The target is a bacterial cupin.

Target sequence: MKKPFVIRYKGGEERFNLKDIENQGYKVKFRDFAENILSLSTPGGKLALNTHDDKLEAVTVECYPPKDIEIVVYKGSWGEAKLRNHDTIVIPPNFDHEAENISDLPVSLLISNFIVEQD

Starting nanobody binder, with both chains numbered sequentially as shown: QVQLVESGGGLVQAGGSLRLSCAASGFTNTYIQFRWYRQAPGKEREWVAAIFRKGKTEYYADSVKGRFTISRDNAKNTVYLQMNSLKPEDTAVYYCNVLGWISIFHPYDYWGQGTQVTVSA

Predicted starting complex, target first:
């Protein structure tokens, strides 16, 4: 079983590569949806984001002004993961999760949903 | 193909105003984030302002709050930066930046070529 995992930003224009997801054993069929949410505008701000069924979610986080710090934590029954500016968390289908802004800056979440084949 | 074309730069006296435009083409929807950055000679590029479609929220660097206003015209895929009460320290090349999706793949940063703003004392 693959838990949610973080893709660390490596610089440049690209936040993540689809290969980072496929190397974890997912066969991506297509991108179902993409959305940008400014939802964590204050320290301690929370966003209840739930993913069900066959969708894999990749969430890229950014703070304003840009700073290379930890800005978001994702938590669930699976554990937790901290994200720095420009990092992406990948949340496979059927993992509970919530996000919290752990910085003193406004944070945006850039969400991409993919339809995947499961083993 | 994605293109970002900035315009509206120029020479202005301190206390004056300019309105920058950034026309975006090659984007197909409303999920793009527009940002303005600037870079003065010998300095690192710094973020100036951002505008988000969802939440309808604008954010500004402290150095420009109350003087600059970012706005967007979604029908034209164009973002504006209204710069008022300009100061010599606002002198820089101003860059439009878009974080968005053109492909069905993943989020990507796109940059314009920049427009020069010069504020004389």
């Amino acid at each position: 079983m693959k838990k949610p995992f973080v893709i660390r930003y490596k610089g440049g224009e690209e936040r993540f590569n689809l290969k980072d997801i496929e190397n974890q054993g997912y066969k991506v069929k297509f991108r179902d949806f993409a959305e940008n949410i400014l939802s964590l505008s204050t320290p301690g701000g929370k966003l209840a984001l739930n993913t069900h069924d066959d969708k894999l979610e990749a969430v890229t986080v950014e703070c304003y002004p840009p700073k290379d710090i930890e800005i978001v934590v994702y938590k669930g029954s699976w554990g937790e993961a901290k994200l720095r500016n420009h990092d992406t968390i990948v949340i496979p289908p059927n993992f509970d999760h919530e996000a919290e802004n752990i910085s003193d800056l406004p944070v945006s979440l850039l969400i991409s949903n993919f339809i995947v084949e499961q083993d | 193909q994605v293109q970002l074309v900035e315009s509206g730069g120029g020479l202005v006296q301190a206390g004056g105003s300019l309105r920058l435009s950034c026309a975006a083409s090659g984007f197909t929807n409303t999920y793009i984030q527009f940002r303005w950055y600037r870079q003065a000679p010998g300095k690192e590029r710094e973020w100036v302002a951002a505008i988000f479609r969802k939440g309808k929220t604008e954010y500004y660097a402290d150095s420009v709050k109350g003087r600059f206003t970012i706005s967007r015209d979604n029908a034209k895929n164009t973002v504006y930066l209204q710069m008022n009460s300009l100061k010599p320290e606002d002198t820089a090349v101003y860059y439009c930046n878009v974080l968005g999706w053109i492909s069905i793949f993943h989020p990507y940063d796109y940059w314009g070529q920049g427009t020069q703003v010069t504020v004389s004392a």

All structures and binding effects described here were computed, not measured.

The first step combined the binder substitutions Thr57→Ser, Leu99→Lys, Trp101→Tyr and Ile104→Trp. Thr57 had no steady contact, and Ile104 only grazed the target. In CDR3, Leu99 lay against target Arg15 and Leu110, while Trp101 touched target Glu35 and Leu110 and hydrogen-bonded to Ser112. The set left the predicted hold on the target far looser. No reliable pose emerged, though a lysine beside target Arg15 may have been repelled. The starting design remained the template, the design on which the next step was built.

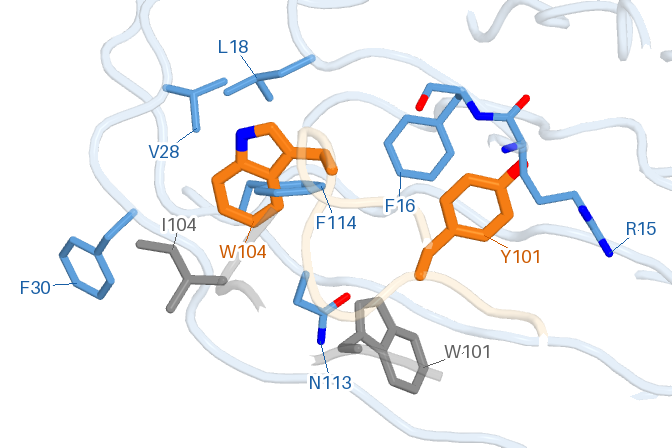
Trp101→Tyr and Ile104→Trp, overlaid on the earlier pose near target Phe16, Leu18, Phe30 and Phe114, with old side chains gray, new ones orange and target residues blue. In every panel, a dashed line is a polar contact in that particular model; some don't hold up in repeat predictions, and the text doesn't count them.

Next came Pro107→Leu in CDR3, where the proline rested on target Phe16 and Leu110. Bearing this substitution, the binder was predicted to bind more strongly, and it became the template. Leucine kept both contacts, added target Arg15, and formed backbone hydrogen bonds with Arg15 and Phe16. Binder Phe105 also gained a backbone bond to target Leu18. Proline has no amide hydrogen to donate, so replacing it probably let the loop pair with the target strand.

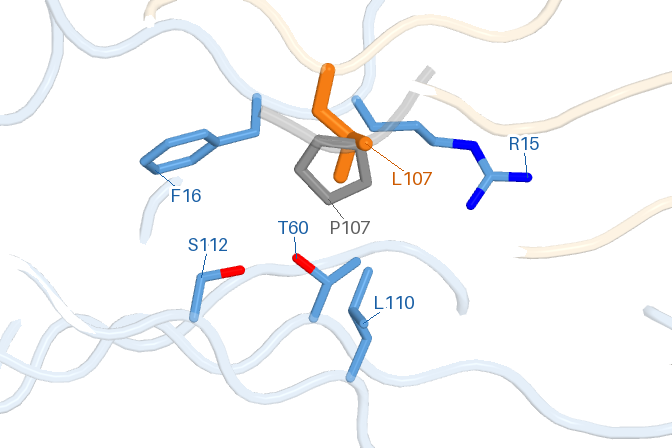
Pro107→Leu with target Arg15, Phe16 and Leu110.

Tyr59→Phe, Leu107→Glu and Tyr108→Phe were then tried together. Tyr59, in CDR2, hydrogen-bonded to target Ser39 and touched Tyr64 and Pro106; Leu107 paired with the target strand, and Tyr108 lay along target Glu13 and Glu14. For this variant, predicted affinity fell relative to the template. Phe59 lost the Ser39 bond, while Phe108 kept its neighbors. Glu107 retained the backbone pairing and bonded to target Thr60, but a charge against target Phe16 and Leu110 may have been costly.

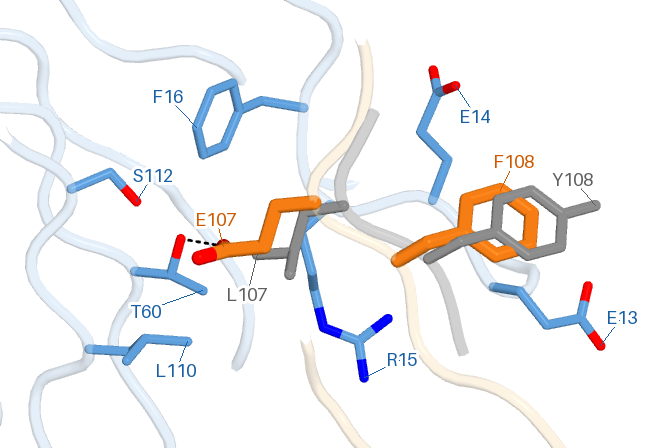
Leu107→Glu and Tyr108→Phe with target Glu13, Glu14, Phe16, Thr60 and Leu110.

The following step made Arg35→Ile, Leu99→Val, Leu107→Ser and Tyr108→Lys. Binder Arg35, in CDR1, formed a salt bridge with target Glu62, and the three CDR3 residues lined the target stretch from Glu13 to Phe16. The variant was predicted to bind far less avidly than the template. It had no trustworthy pose, but removing a salt bridge while shrinking both leucines was a plausible cause.

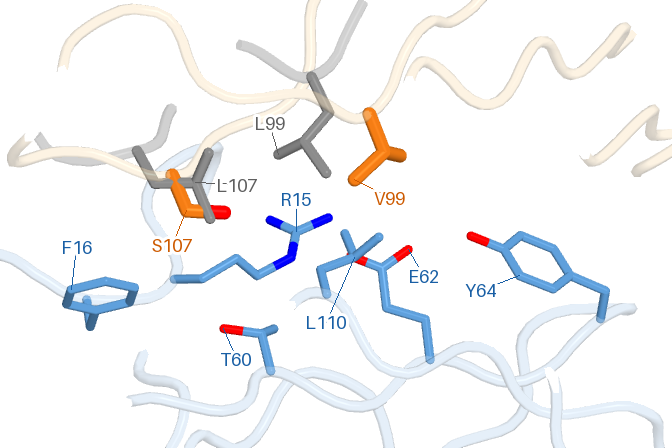
Leu107→Ser and Leu99→Val with target Arg15, Phe16, Glu62 and Leu110.

Trp101→Leu was tested alone. The tryptophan now touched target Phe16, Arg31 and Ser112 and hydrogen-bonded to Glu35. Our model estimated that binding was about unchanged, and tryptophan stayed. Leucine settled against target Phe30 and Phe33, suggesting that other nonpolar contacts could make up for those of the indole.

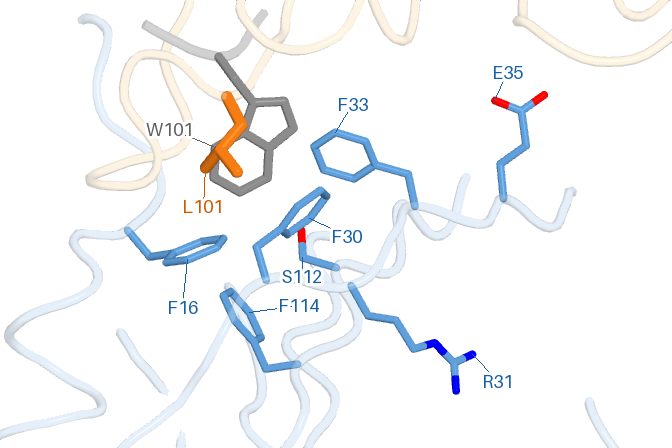
Trp101→Leu with target Phe16, Phe30, Arg31, Phe33 and Glu35.

Leu107→Ile swapped in an isomer of the residue that lay against target Arg15, Phe16 and Leu110. The prediction was for greatly weakened binding. Isoleucine touched the same three residues but lost the backbone bond to Phe16, and binder Trp101 lost its bond to target Glu35. Branching next to the backbone may have disturbed the pairing, in which case shape mattered as well as hydrophobicity.

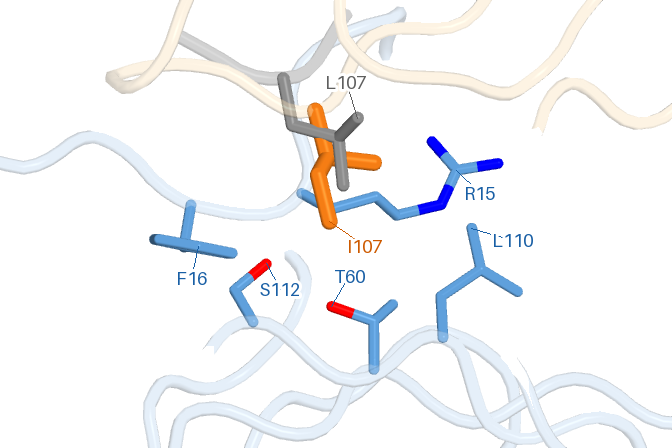
Leu107→Ile with target Arg15, Phe16 and Leu110.

Asn29→Gly, Ala50→Gly, Leu107→Ala and Tyr108→Trp came next. Asn29 in CDR1 brushed target Arg31, Ala50 in CDR2 sat on target Tyr64, and Leu107 and Tyr108 ran along target Glu13 to Phe16. Together the substitutions left the computed hold far looser. No dependable pose was found; lost packing and two flexible glycines might each have contributed.

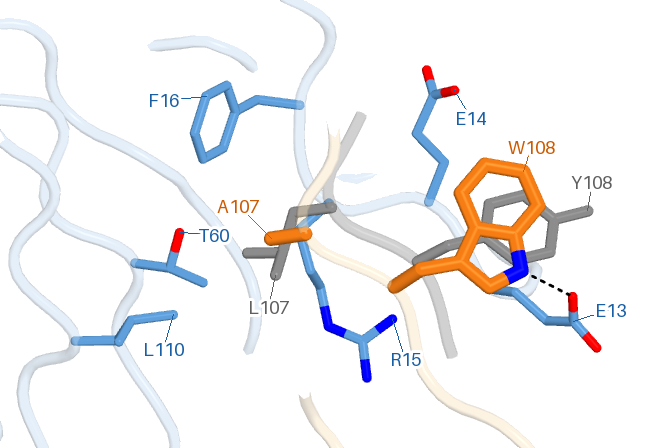
Leu107→Ala and Tyr108→Trp with target Glu13, Glu14, Arg15 and Phe16.

Ile32→Phe enlarged a CDR1 residue that touched target Leu110. With this substitution, the binder was expected to bind more strongly, and it became the template. Phe32 itself made no steady target contact. However, binder Gln33, Phe52 and the backbone of Arg53 all gained contacts with target Glu35, while Tyr59 and Trp101 each lost a hydrogen bond. The benefit was probably indirect, arising from how the loops sat.

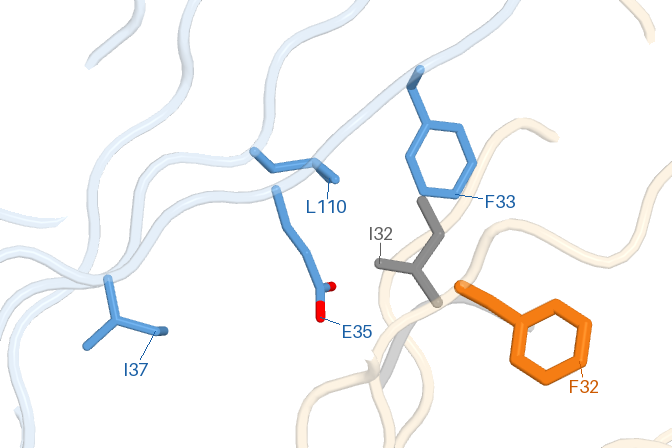
Ile32→Phe with target Phe33, Glu35, Ile37 and Leu110.

The next step joined Phe34→Met, Phe52→Ile and Trp101→Leu. Binder Phe34 had no steady contact, but Phe52 in CDR2 covered target Glu35, Ile37, Tyr64 and Ser108. Trp101 bonded to target Ser112 amid Phe16, Phe30, Phe33 and Phe114. Predicted affinity fell relative to the template. Ile52 reached only target Asn36 and Tyr64, Leu101 only target Arg31, and Met34 nothing steadily. Losing both broad contacts may explain the fall, although Leu101 alone had been tolerated earlier.

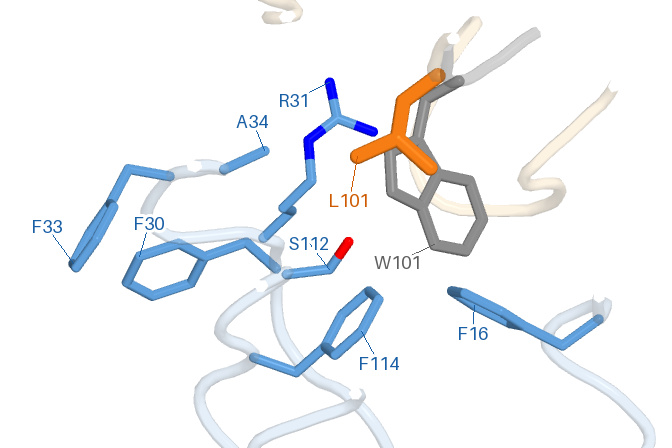
Trp101→Leu with target Phe16, Phe30, Arg31, Phe33 and Phe114.

Tyr31→Trp, Lys54→Asp and Tyr108→Arg changed one residue in each CDR. Tyr31 touched target Phe33, the backbone of Lys54 bonded to target Glu35, and Tyr108 lay along target Glu13 and Glu14. The variant was predicted to bind more avidly, and all three were carried into the template. Arg108 added a salt bridge to target Glu13, and binder Phe32 now met target Glu35, Leu110 and Ile111. Trp31 only skimmed the target, and Asp54 had no steady contact. A positive charge beside two glutamates was an attractive explanation, but its effect was not isolated.

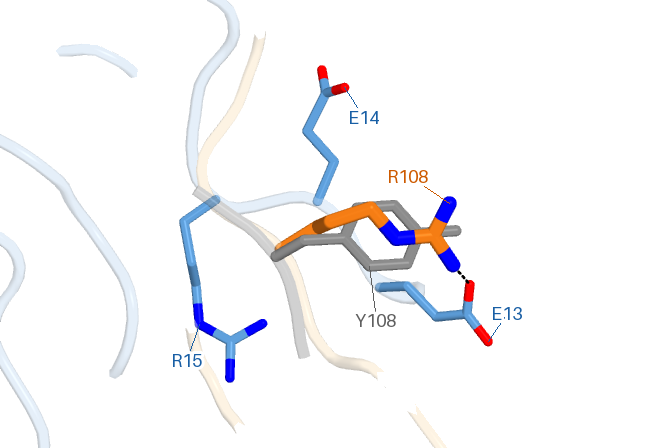
Tyr108→Arg with target Glu13, Glu14 and Arg15.

Leu99→Asp replaced the binder residue resting on target Arg15. Our model estimated that this diminished binding. The aspartate formed no salt bridge with Arg15 and instead lay close to target Glu62. Repulsion between the acids, along with lost packing, was the likely reason.

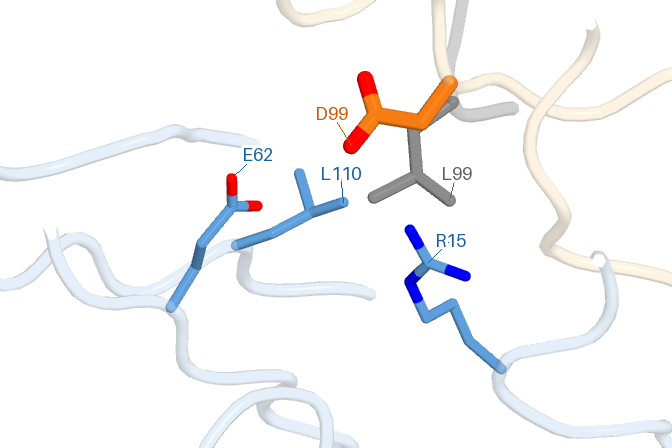
Leu99→Asp with target Arg15, Glu62 and Leu110.

Arg35→Lys altered the binder residue that bridged to target Glu62 while sitting near target Arg15. The computed verdict was essentially unchanged binding, so arginine stayed. Lysine reproduced both the salt bridge and the nearby like charge, suggesting that either basic side chain could serve.

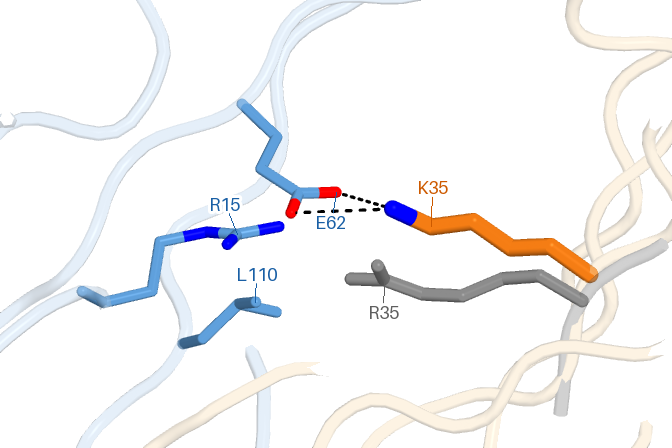
Arg35→Lys with target Arg15 and Glu62.

Gln33→Leu removed a CDR1 side chain that hydrogen-bonded to target Tyr64. It left the predicted hold about as it was, and the template kept glutamine. Leu33 met target Leu110, and binder Leu99 gained contacts with target Glu62 and Leu110, but binder Arg35 lost its salt bridge. New packing apparently balanced the lost polar interactions.

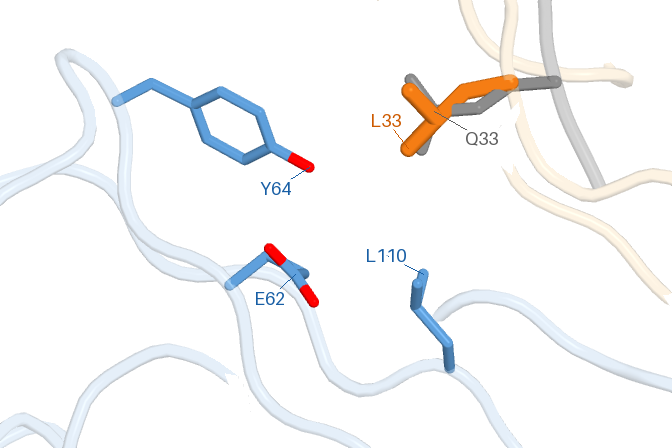
Gln33→Leu with target Glu62, Tyr64 and Leu110.

Phe52→Thr, Leu99→His and Ile104→Phe followed. Phe52 covered target Ile37, Tyr64 and Ser108, Leu99 touched target Arg15, and Ile104 lay against target Leu18 and Phe30. Carrying these substitutions, the binder was predicted to bind far less strongly. His99 touched target Arg15 and Leu110, but Thr52 made no steady contact and Phe104 shifted to target Arg31. Giving up two nonpolar patches probably contributed.

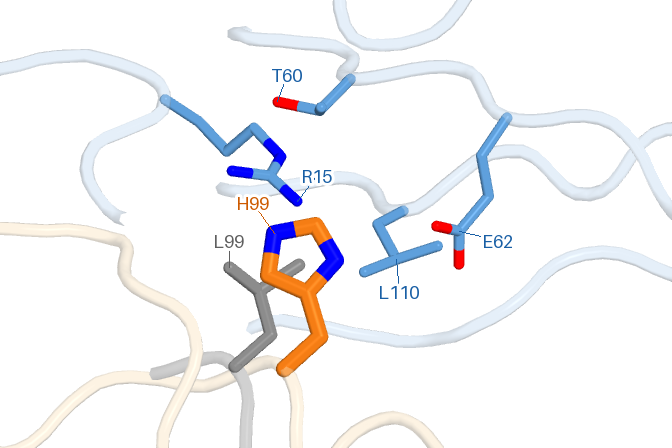
Leu99→His with target Arg15, Glu62 and Leu110.

Leu107→Ala, now alone, shortened the side chain lying on target Arg15 and Phe16. For this variant, computed affinity fell. Both backbone bonds survived, but packing against Arg15 vanished, and binder Phe32 lost its contacts with target Glu35, Leu110 and Ile111. Backbone pairing was apparently not enough: the leucine side chain seemed to help seat the binder.

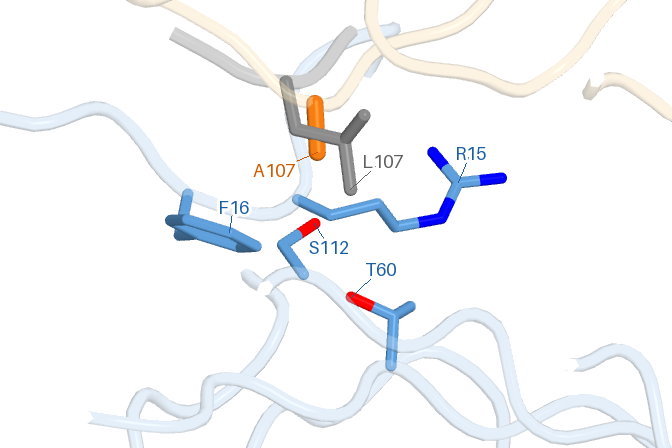
Leu107→Ala with target Arg15, Phe16 and Thr60.

Another step combined Phe32→Leu, Phe105→Ile, Leu107→Glu and Asp109→Tyr. Phe32 touched target Phe33, Glu35, Leu110 and Ile111. In CDR3, Phe105, Leu107 and Asp109 made backbone bonds to target Leu18, Arg15 and Phe16, and Glu13, respectively, and Asp109 also formed a salt bridge with target Arg15. The variant was expected to bind far less avidly than the template. The pose shifted, and Leu32 made only glancing contacts. Glu107 found salt bridges to target Arg15 and Arg31, and Tyr109 bonded to target Glu62, but positions 105 and 107 lost their backbone bonds. The new polar contacts apparently could not replace that pairing.

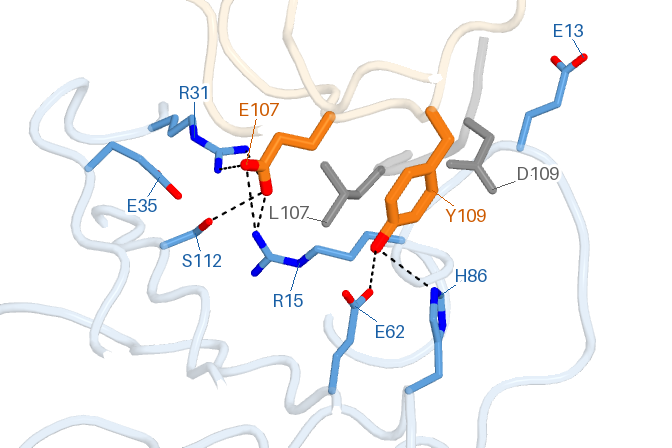
Leu107→Glu and Asp109→Tyr with target Glu13, Arg15, Arg31 and Glu62.

Phe32→Tyr, Leu99→Ala and Leu107→Ser were made together. Phe32 lay on the patch around target Leu110, both leucines touched target Arg15, and Leu107 also met Phe16. Our model estimated that binding was greatly diminished. Tyr32 and Ala99 hardly reached the target, and Ser107 kept its backbone bonds but no longer packed against Arg15. Thinner packing at all three sites was the probable cause.

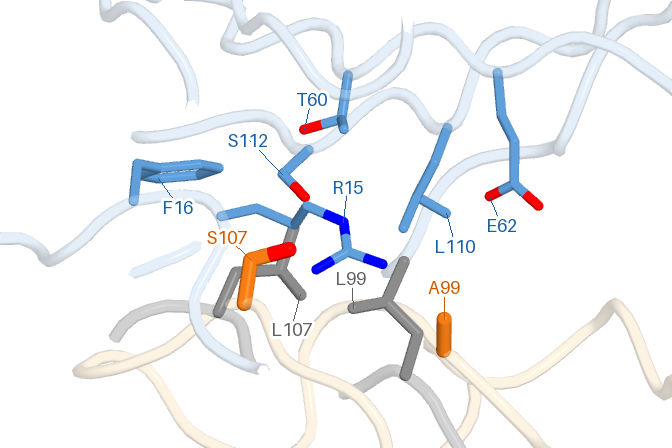
Leu107→Ser and Leu99→Ala with target Arg15, Phe16 and Leu110.

Ala50→Leu, Leu99→Arg and Leu107→Asp changed the binder residue on target Tyr64 and the two leucines on target Arg15. The prediction was for much weaker binding. Leu50 still touched Tyr64. Arg99 gained a salt bridge to target Glu62 and a bond to Thr60, but brought a like charge close to Arg15. Asp107 stayed paired, with only target Phe16 to pack against, and binder Phe32 lost most of its contacts. Charges seemed poor replacements for these leucines.

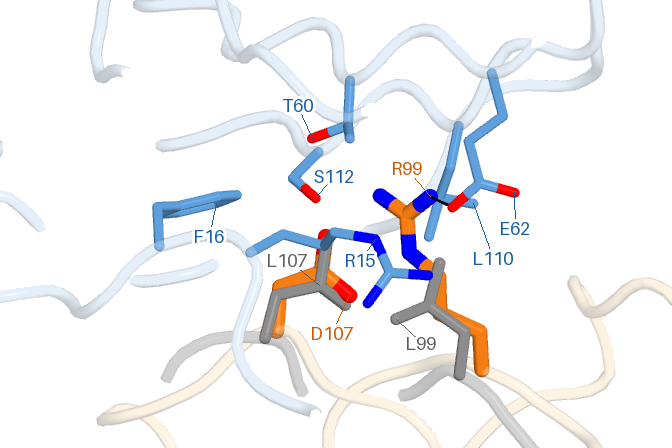
Leu107→Asp and Leu99→Arg with target Arg15, Phe16, Thr60 and Glu62.

Phe32→Leu, Gln33→Ile, Phe52→Ile and Phe105→Gly were then combined. Phe32 lay around target Leu110, Gln33 bonded to target Tyr64, Phe52 covered target Ile37, Tyr64 and Ser108, and Phe105 made a backbone bond to target Leu18. The set left the predicted hold tighter and became the template. Ile33 packed against target Ile37, Tyr64 and Leu110, while Leu32 only brushed Ile37 and Ile52 kept only Tyr64. Gly105 preserved the backbone bond, and binder Asn29 and Trp31 gained hydrogen bonds to target Glu35. Smaller neighbors may have let Ile33 settle into the nonpolar patch, but no single substitution could be credited.

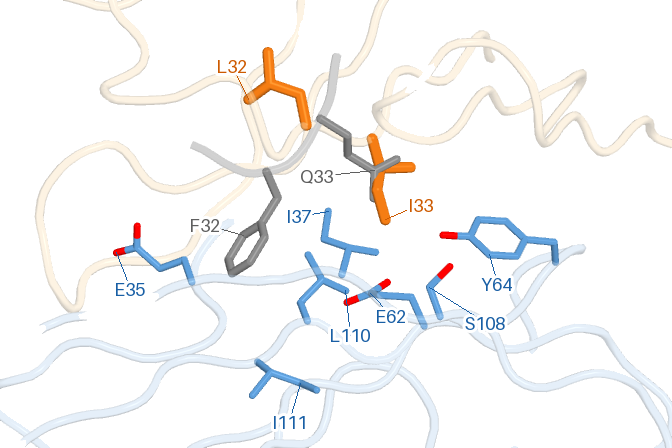
Gln33→Ile and Phe32→Leu with target Glu35, Ile37, Tyr64 and Leu110.

This last template was the best design overall, with a confidently modelled interface and far better predicted binding than the start. It carried Tyr31→Trp, Ile32→Leu (by way of phenylalanine), Gln33→Ile, Phe52→Ile, Lys54→Asp, Phe105→Gly, Pro107→Leu and Tyr108→Arg.

Final sequence: QVQLVESGGGLVQAGGSLRLSCAASGFTNTWLIFRWYRQAPGKEREWVAAIIRDGKTEYYADSVKGRFTISRDNAKNTVYLQMNSLKPEDTAVYYCNVLGWISIGHLRDYWGQGTQVTVSA

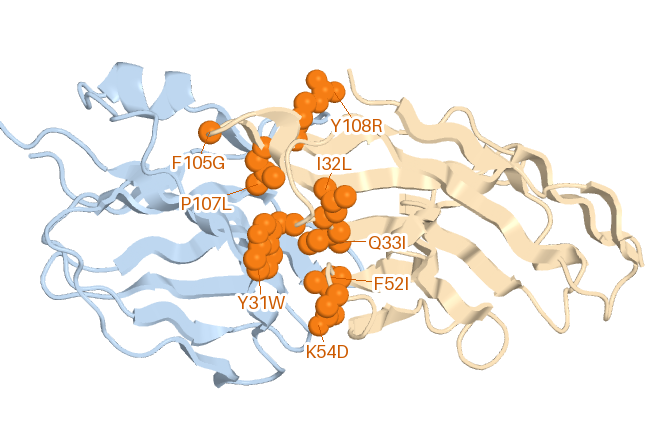
The final complex, with the target pale blue, the binder pale orange and side chains that differ from the start as orange spheres.

Against this target, the predictions favor a CDR3 whose backbone pairs with the stretch from target Glu13 to Leu18, through binder positions 105, 107 and 109. Position 107 gave the clearest preference: leucine outperformed proline, isoleucine and alanine in single substitutions, and every combination placing a polar or acidic residue there fared worse. At 105, glycine was enough to keep the backbone bond.

The predictions also favor nonpolar cover for target Ile37, Tyr64 and Leu110, supplied in the best design by binder Ile33, Trp47, Ala50, Ile52, Tyr59, Leu99 and Trp101, with Ile104 on target Phe30 and Phe33. Around this core, that design matched polar partners: binder Arg108 beside target Glu13 and Glu14, Asp109 against target Arg15, Arg35 facing target Glu62 (lysine served equally in an earlier template), and Asn29 and Trp31 bonding to target Glu35. Most of these were not tested singly. The changes to avoid, by these predictions, are those that break the backbone pairing, shrink or reshape Leu107, or put a charge at binder position 99, between the oppositely charged target Arg15 and Glu62.